# Substitutions in a minibinder against ENY2

The starting design was a 94-residue minibinder with two main helices, modelled against the transcription and mRNA export factor ENY2 from Rhabditida. All structures were computer-generated, and effects on binding were predicted from those models rather than measured.

Target sequence: MSTSGQPVTKAALERRFIESGEGDRMKELLLQRLRETGWVEEVENMCRNVIQTKGIEQVTLEEVVAEVKGQARRAVPDEVKRELMQNIRTFLQQESGIADL

Starting design: MSEEEFETVEDFIEELADNLIDEIIDTYAEPAAKELRIAMRRVRRFLRRRRRRRRRRGGGSREEEEEEERRAKEALLMAFIRYLRLFMNRQLRR

Folding the sequences together gives this model.
Amino acid sequence: MSTSGQPVTKAALERRFIESGEGDRMKELLLQRLRETGWVEEVENMCRNVIQTKGIEQVTLEEVVAEVKGQARRAVPDEVKRELMQNIRTFLQQESGIADL
Amino acid sequence: MSEEEFETVEDFIEELADNLIDEIIDTYAEPAAKELRIAMRRVRRFLRRRRRRRRRRGGGSREEEEEEERRAKEALLMAFIRYLRLFMNRQLRR
């Protein structure tokens, strides 16, 4: 039985997401999918490219981090993000009784 | 249900997904960058010392010097790529 008649806030849902361990489970799923799609290898190539382009003697840590983080973020496949969102949606429906969208 | 309520829930779900994605990228980038900095510093010192020694001797093979620098740069890149692969495997297994 759901807790009908009680409003559910974003803060309460976020807390349940974290405390239930679902956040950790989704992080593991995300890592697994990124590994399967070749994202790790692509990030390695990005790092190599940045170092080769700027020169091993000239490049700084800040430059590598900034370039790689931006490229790695954009390289996350849309289908991986959509799968992640669907899993989160399913969790919220089970935990809060939020109607299907 | 209003359209704003549906958009708010979907926005919240996307926010959670984006936060997880950002966390993964931050977790991956910071330790890897630290190890890269250490490796790069060591290679830079090696190349600088070899350059000074060759200048003082004044008779060494320029072609051999250039080949050694190329090998050192390739070794650094390979070590960095190997480190990233090992680091990423540890994060995924845990």
């Amino acid at each position: 039985m759901s807790t009908s008649g009680q409003p559910v806030t974003k803060a309460a849902l976020e807390r349940r997401f974290i405390e239930s361990g679902e956040g950790d489970r989704m992080k593991e799923l995300l890592l697994q999918r990124l590994r399967e799609t070749g994202w790790v290898e692509e990030v390695e190539n990005m790092c190599r490219n940045v170092i080769q382009t700027k020169g091993i003697e000239q490049v700084t840590l800040e430059e590598v981090v900034a370039e790689v983080k931006g490229q790695a973020r954009r390289a996350v496949p849309d289908e991986v993000k959509r799968e992640l969102m669907q899993n989160i949606r399913t969790f919220l429906q089970q935990e809060s009784g939020i109607a299907d969208l | 249900m209003s359209e704003e309520e549906f958009e708010t829930v979907e926005d919240f779900i996307e926010e959670l997904a984006d936060n997880l994605i950002d966390e993964i990228i931050d977790t991956y980038a910071e330790p890897a960058a630290k190890e890269l900095r250490i490796a790069m510093r060591r290679v830079r010192r090696f190349l600088r010392r070899r350059r000074r020694r060759r200048r003082r001797r004044g008779g060494g093979s320029r072609e051999e010097e250039e080949e050694e620098e190329r090998r050192a740069k390739e070794a650094l890149l390979m070590a960095f790529i190997r480190y990233l692969r090992l680091f990423m495997n540890r994060q995924l297994r845990r």

The binder's first helix laid Phe12, Ile13, Leu16, Leu20, Ile21, Ile24 and Ile25 along a largely hydrophobic stretch of the target, flanked by salt bridges to target lysines and arginines. Its second helix ran past target Ile56, Cys47 and Leu31. Each round modified the incumbent, the best design up to that point.

## Round 1: Y28F, A39F, L92M

Binder Tyr28 and Ala39 had no consistent partners, while Leu92 rested against target Leu31 and Arg35. The variant outperformed the start in silico and became the incumbent. Phe28 met target Leu31 and Trp39, Met92 added Val40, and Phe39 grazed Ile56. Greater hydrophobic coverage may explain the gain, though no substitution was isolated.

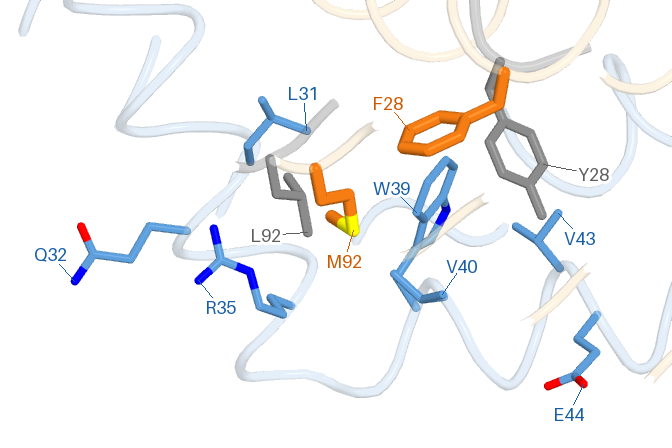
L92M and Y28F near target Leu31, Arg35, Trp39 and Val40, with old side chains gray, new ones orange and target residues blue. The close-ups each come from a single predicted structure, whose polar contacts are dashed; the text follows the consensus of the predictions, so the two can differ.

## Round 2: I13Q, A33H, L84Q

Binder Ile13 had lain against target Met85, Ile88, Arg89 and Leu92, Ala33 against Leu61, and Leu84 against Cys47. Predicted affinity decreased, and the incumbent stayed. Gln13 hydrogen-bonded to the target's Met85 backbone but lost Leu92, His33 added Val65, and Gln84 disengaged. Placing polar amides on hydrophobic patches was a plausible cost.

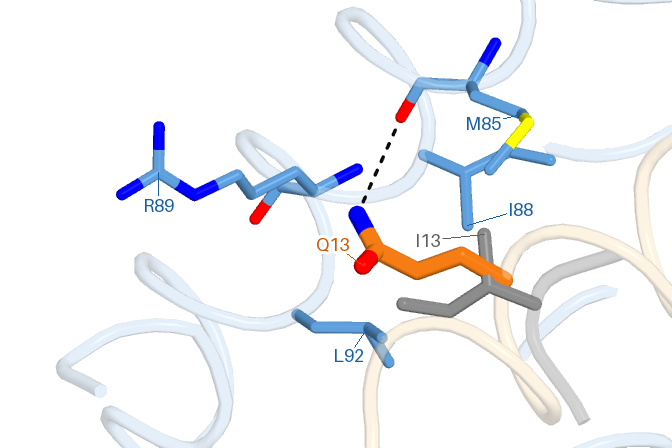
I13Q beside target Met85, Ile88, Arg89 and Leu92.

## Round 3: I25Y, L84A, R94F

Binder Ile25 had touched target Trp39, Lys69, Ala72 and Arg73, and Leu84 had touched Cys47; Arg94 was free. The calculation disfavored the set, which was dropped. Tyr25 hydrogen-bonded to the target backbone at Val65 and Lys69 but left Trp39 and Arg73. Ala84 lost contact, and Phe94 only brushed target Arg35. Either the displaced packing at 25 or the shortening at 84 could have been responsible.

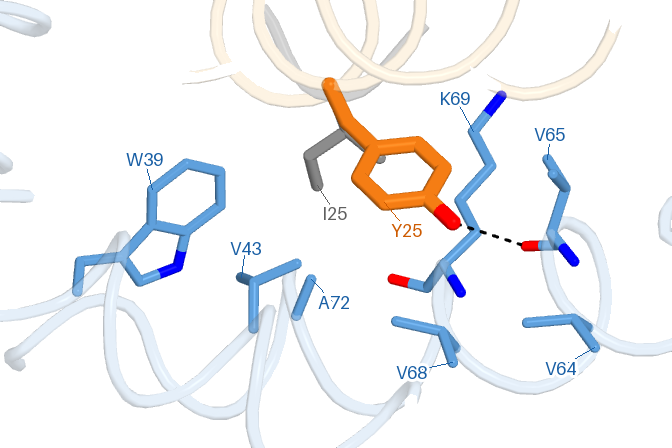
I25Y among target Trp39, Val65, Val68, Lys69 and Ala72.

## Round 4: N89M

Binder Asn89 had no regular contact with the target. Methionine was predicted to be harmless but no improvement, and was not kept. It reached target Arg35, while binder Asp18 and Ile21 lost packing against target Arg73, possibly offsetting any benefit.

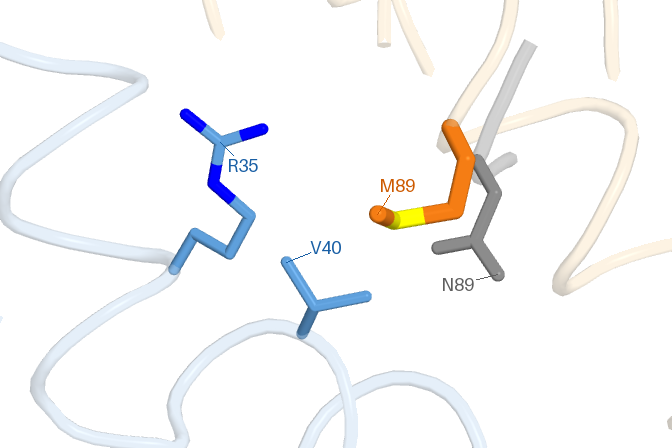
N89M near target Arg35 and Val40.

## Round 5: I81Y, R85N

Binder Ile81 had contacted target Cys47 and Arg48, and Arg85 had formed a salt bridge with Glu44. Predicted affinity held roughly level, so the incumbent remained. Tyr81 gave up target Cys47 but hydrogen-bonded to the Arg48 backbone, while Asn85 hydrogen-bonded to Glu44. The new polar contacts may have compensated for those lost.

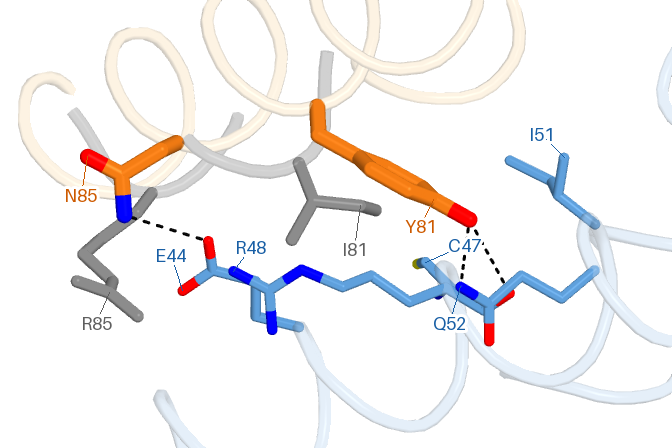
I81Y and R85N facing target Glu44, Cys47 and Arg48.

## Round 6: D22E, I25S

Binder Asp22 had paired with target Arg73, beside Ile25 in its site at target Trp39. These substitutions were expected to hurt binding and were discarded. Glu22 preserved the salt bridge, but binder Asp18 lost its own to the same arginine. Ser25 left target Trp39 and only skimmed Lys69, Ala72 and Arg73, suggesting it was too small and polar for the site.

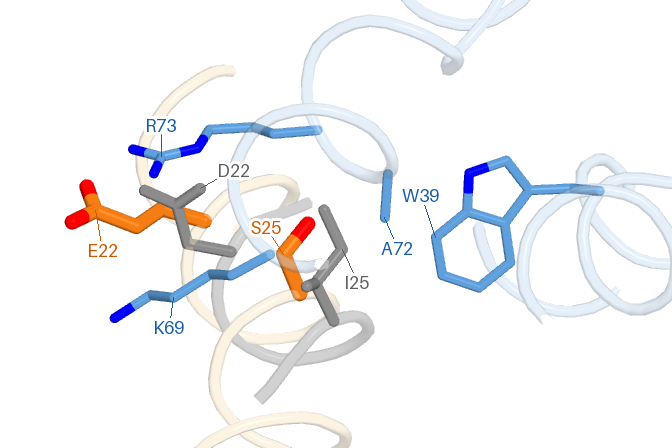
I25S and D22E beside target Trp39, Lys69, Ala72 and Arg73.

## Round 7: M92F

Binder Met92 had covered target Leu31, Arg35 and Val40. The calculation was indifferent to phenylalanine, and methionine stayed. The ring kept the same partners, so this patch appeared to accept either hydrophobic shape.

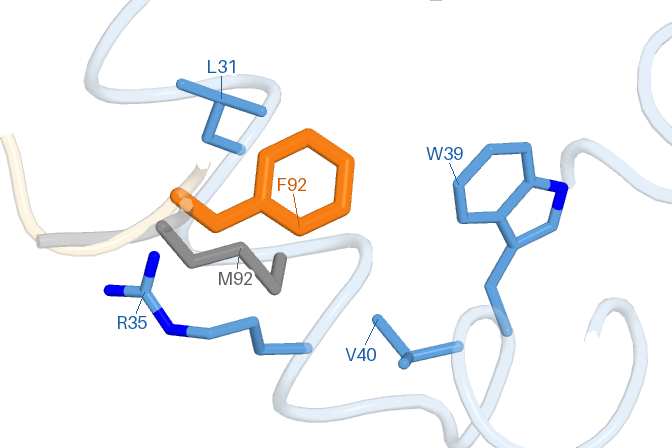
M92F against target Leu31, Arg35, Trp39 and Val40.

## Round 8: V9R, R51H, K73D

Binder Val9 had touched target Ile98. Arg51 and Lys73 had both formed salt bridges with target Glu57, and Lys73 also lay against Ile56. The variant underperformed in silico and was set aside. Arg9 merely grazed target Leu92 and Ser96, His51 lost contact, and Asp73 scarcely reached Ile56. Removing both positive partners of Glu57 while adding an acid nearby probably contributed.

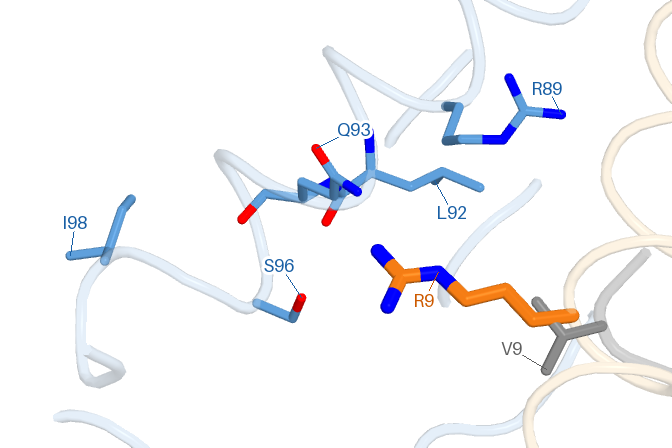
V9R near target Leu92, Ser96 and Ile98.

## Round 9: E15D

Binder Glu15 had formed a salt bridge with target Lys10. Predicted affinity hardly moved, and the substitution was not adopted. The shorter aspartate lost the bridge, implying that this pair contributed little.

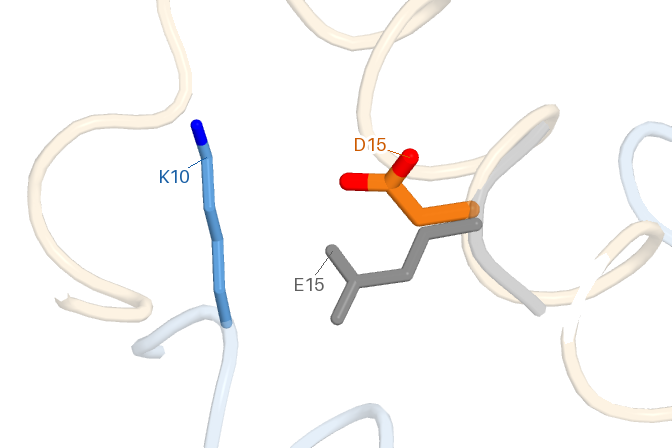
E15D near target Lys10.

## Round 10: F12Y, F28V

Binder Phe12 had rested on target Lys10, Leu13, Glu14 and Leu92, and Phe28 on Leu31 and Trp39. The pair was predicted to be neutral, leaving the incumbent in place. Tyr12 retained only target Lys10 and Leu13, and Val28 disengaged. The contacts did not explain this tolerance, which cautioned against crediting Phe28 alone for round 1.

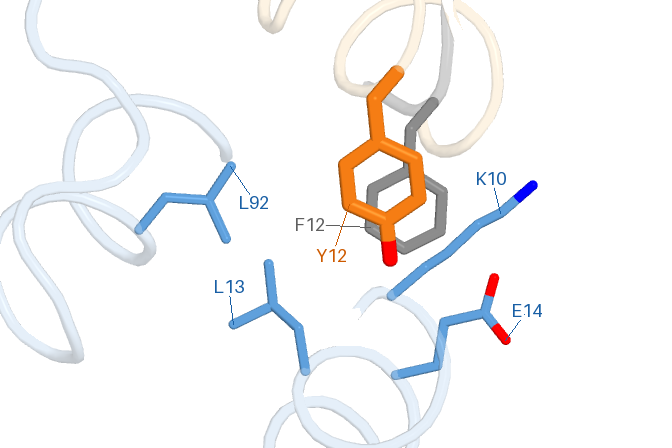
F12Y beside target Lys10, Leu13, Glu14 and Leu92.

## Round 11: R82N

Binder Arg82 had no lasting target partner. Asparagine was expected neither to help nor to hurt, and was not retained. It too made no contact, consistent with a position outside the interface.

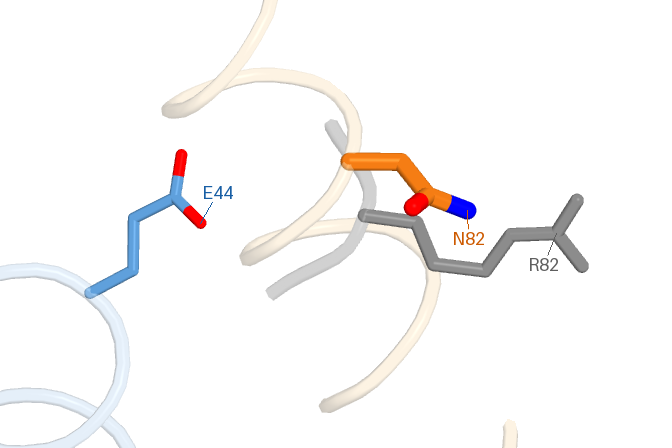
R82N with target Glu44.

## Round 12: L20F, A33M, M92I

Binder Leu20 had contacted target Phe17, Met26 and Leu84; Ala33 had touched Leu61; and Met92 had covered Leu31, Arg35 and Val40. The variant matched the incumbent in silico without replacing it. Phe20 traded target Leu84 for Gly23, Lys27 and Ile88, Met33 added Val65, and Ile92 lost Val40. Gains and losses may have cancelled.

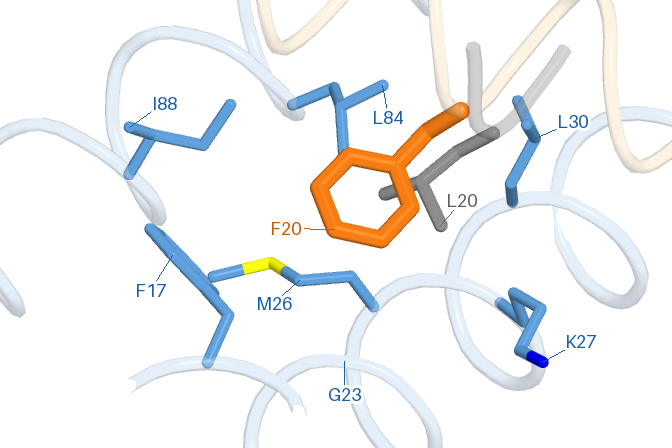
L20F among target Phe17, Gly23, Met26, Lys27, Leu84 and Ile88.

## Round 13: S2D, L16Q, A33V

Binder Ser2 was free, Leu16 lay against target Glu14, Phe17 and Ile88, and Ala33 touched Leu61. Predicted affinity was essentially unchanged, and nothing was carried forward. Asp2 stayed free, Gln16 kept only target Phe17, and Val33 switched to Val65. Binder Phe12 also reached target Phe17, perhaps making up for the leucine.

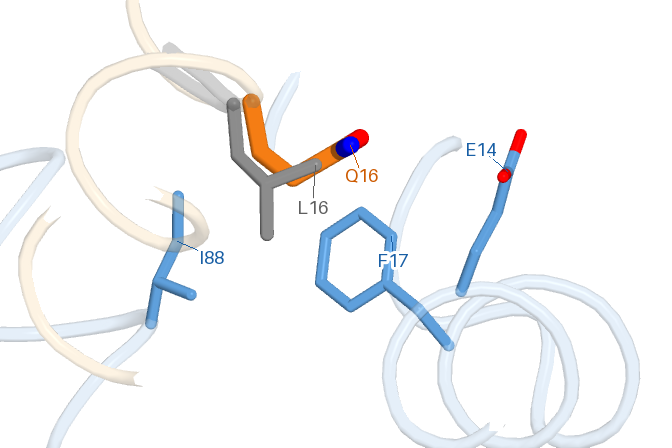
L16Q near target Glu14, Phe17 and Ile88.

## Round 14: A32L

Binder Ala32 had made no persistent contact. Leucine increased predicted affinity, giving a new incumbent. It reached target Cys47, plausibly filling hydrophobic space that alanine left empty. Elsewhere, binder Met40 met target Thr60, and Arg85 gained a backbone hydrogen bond with target Glu44.

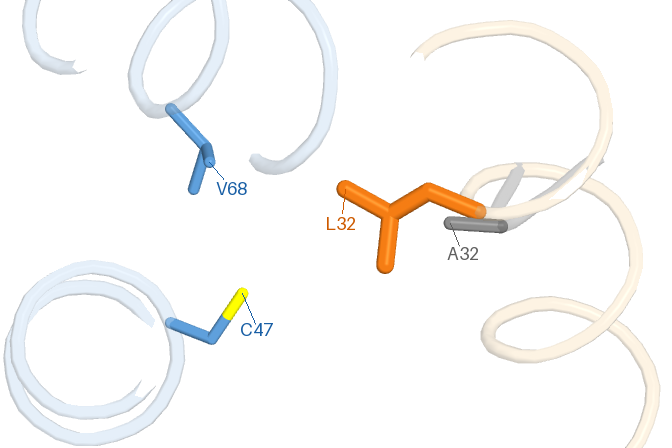
A32L near target Cys47 and Val68.

## Round 15: I25M, M78E

Binder Ile25 still touched target Trp39, Lys69, Ala72 and Arg73, while Met78 leaned on Arg48. The calculation favored the pair, and both were carried forward. Met25 kept all of isoleucine's partners, unlike the earlier tyrosine and serine, and Glu78 formed a salt bridge with target Arg48. The charge pairing, a better fit from flexible methionine, or both could account for the gain.

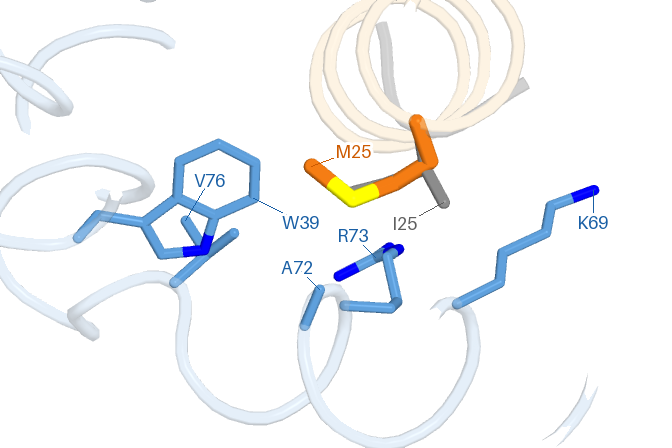
I25M among target Trp39, Lys69, Ala72 and Arg73.

## Round 16: E5A, V9I

Binder Glu5 had no partner, and Val9 touched target Ile98. The substitutions were predicted to be harmless but brought no advantage, so the incumbent stood. Neither new residue held a contact, suggesting that the one with Ile98 was dispensable.

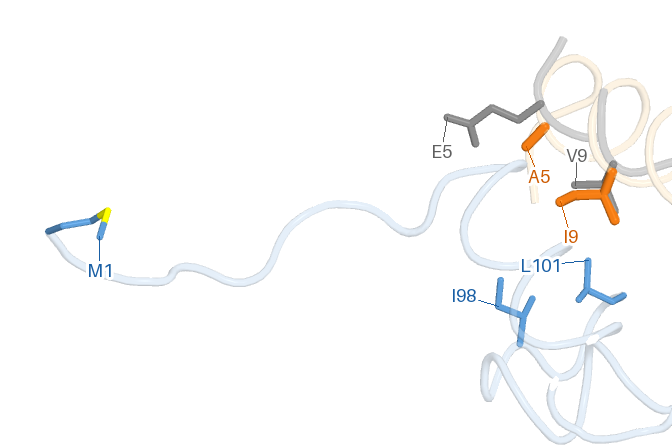
V9I and E5A near target Met1, Ile98 and Leu101.

## Round 17: V43A, I81L, R93N

Binder Val43 had touched target Ile56, and Ile81 had touched Glu44 and Arg48; Arg93 was unengaged. Together the substitutions were predicted to be helpful, and the variant became the incumbent. Ala43 and Leu81 kept those partners, and Asn93 brushed target Arg35. Binder Arg44 gained hydrogen bonds to the target backbone at Ile56 and Val59, although Leu32 left target Cys47 and Lys73 left Glu57. The smaller alanine may have let this target loop settle differently, but it was not tested alone.

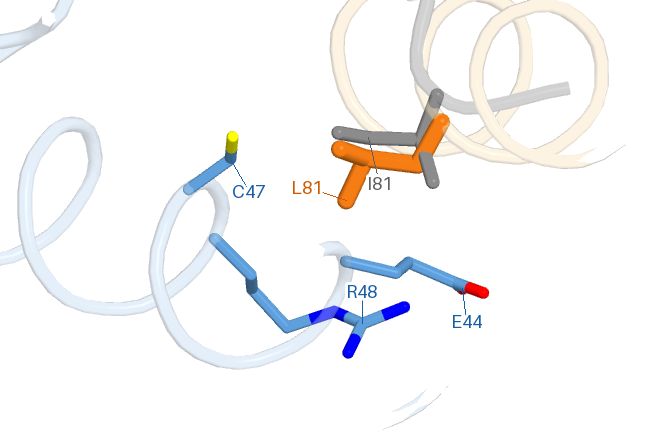
I81L beside target Glu44, Cys47 and Arg48.

## Round 18: E3L, R94V

Neither binder Glu3 nor Arg94 had engaged the target consistently. The variant performed on a par with the incumbent in silico and was not adopted. Both new side chains also remained free, which probably explained the lack of effect.

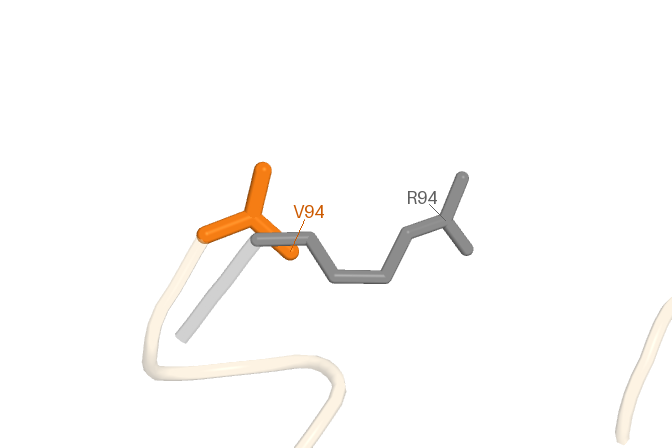
R94V, with no target residue close enough to be drawn.

## The final design

The round 17 design was the best overall, far outperforming the start in silico with a confidently predicted interface. It carried I25M, Y28F, A32L, A39F, V43A, M78E, I81L, L92M and R93N.

Final design: MSEEEFETVEDFIEELADNLIDEIMDTFAEPLAKELRIFMRRARRFLRRRRRRRRRRGGGSREEEEEEERRAKEALLEAFLRYLRLFMNRQMNR

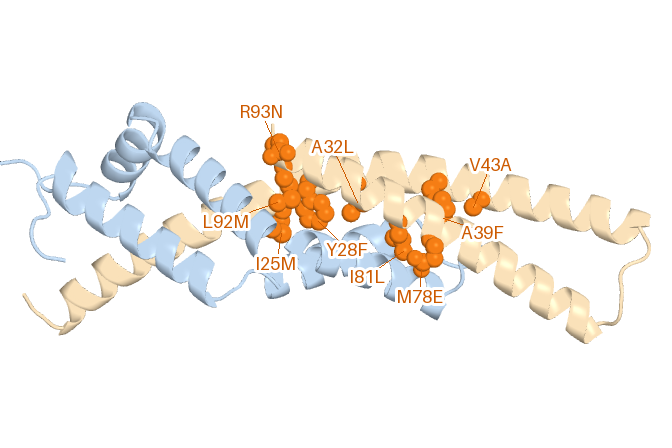
The final complex, with the target pale blue, the binder pale orange and side chains that differ from the start as orange spheres.

## What the predictions favored

The modelled interface rested on a hydrophobic stripe at binder positions 12, 13, 16, 20, 21, 24 and 25. The predictions favored methionine or isoleucine at 25, against target Trp39, and leucine over alanine at 32, the only gain from a lone substitution. Binder position 92 accepted several hydrophobic side chains over target Leu31 and Arg35.

Around this stripe, the best design matched charges. Binder acids at 10, 14, 18, 22, 23, 26 and 78 met target lysines and arginines. Binder Arg51 and Arg85 paired with target Glu57 and Glu44, respectively, and Arg44 held the backbone of the target's Ile56 loop.

The predictions disfavored variants with serine or tyrosine at binder position 25, glutamine at 13, glutamine or alanine at 84, or both positive charges removed near target Glu57. Each came with other substitutions, so these were patterns to avoid rather than isolated causes.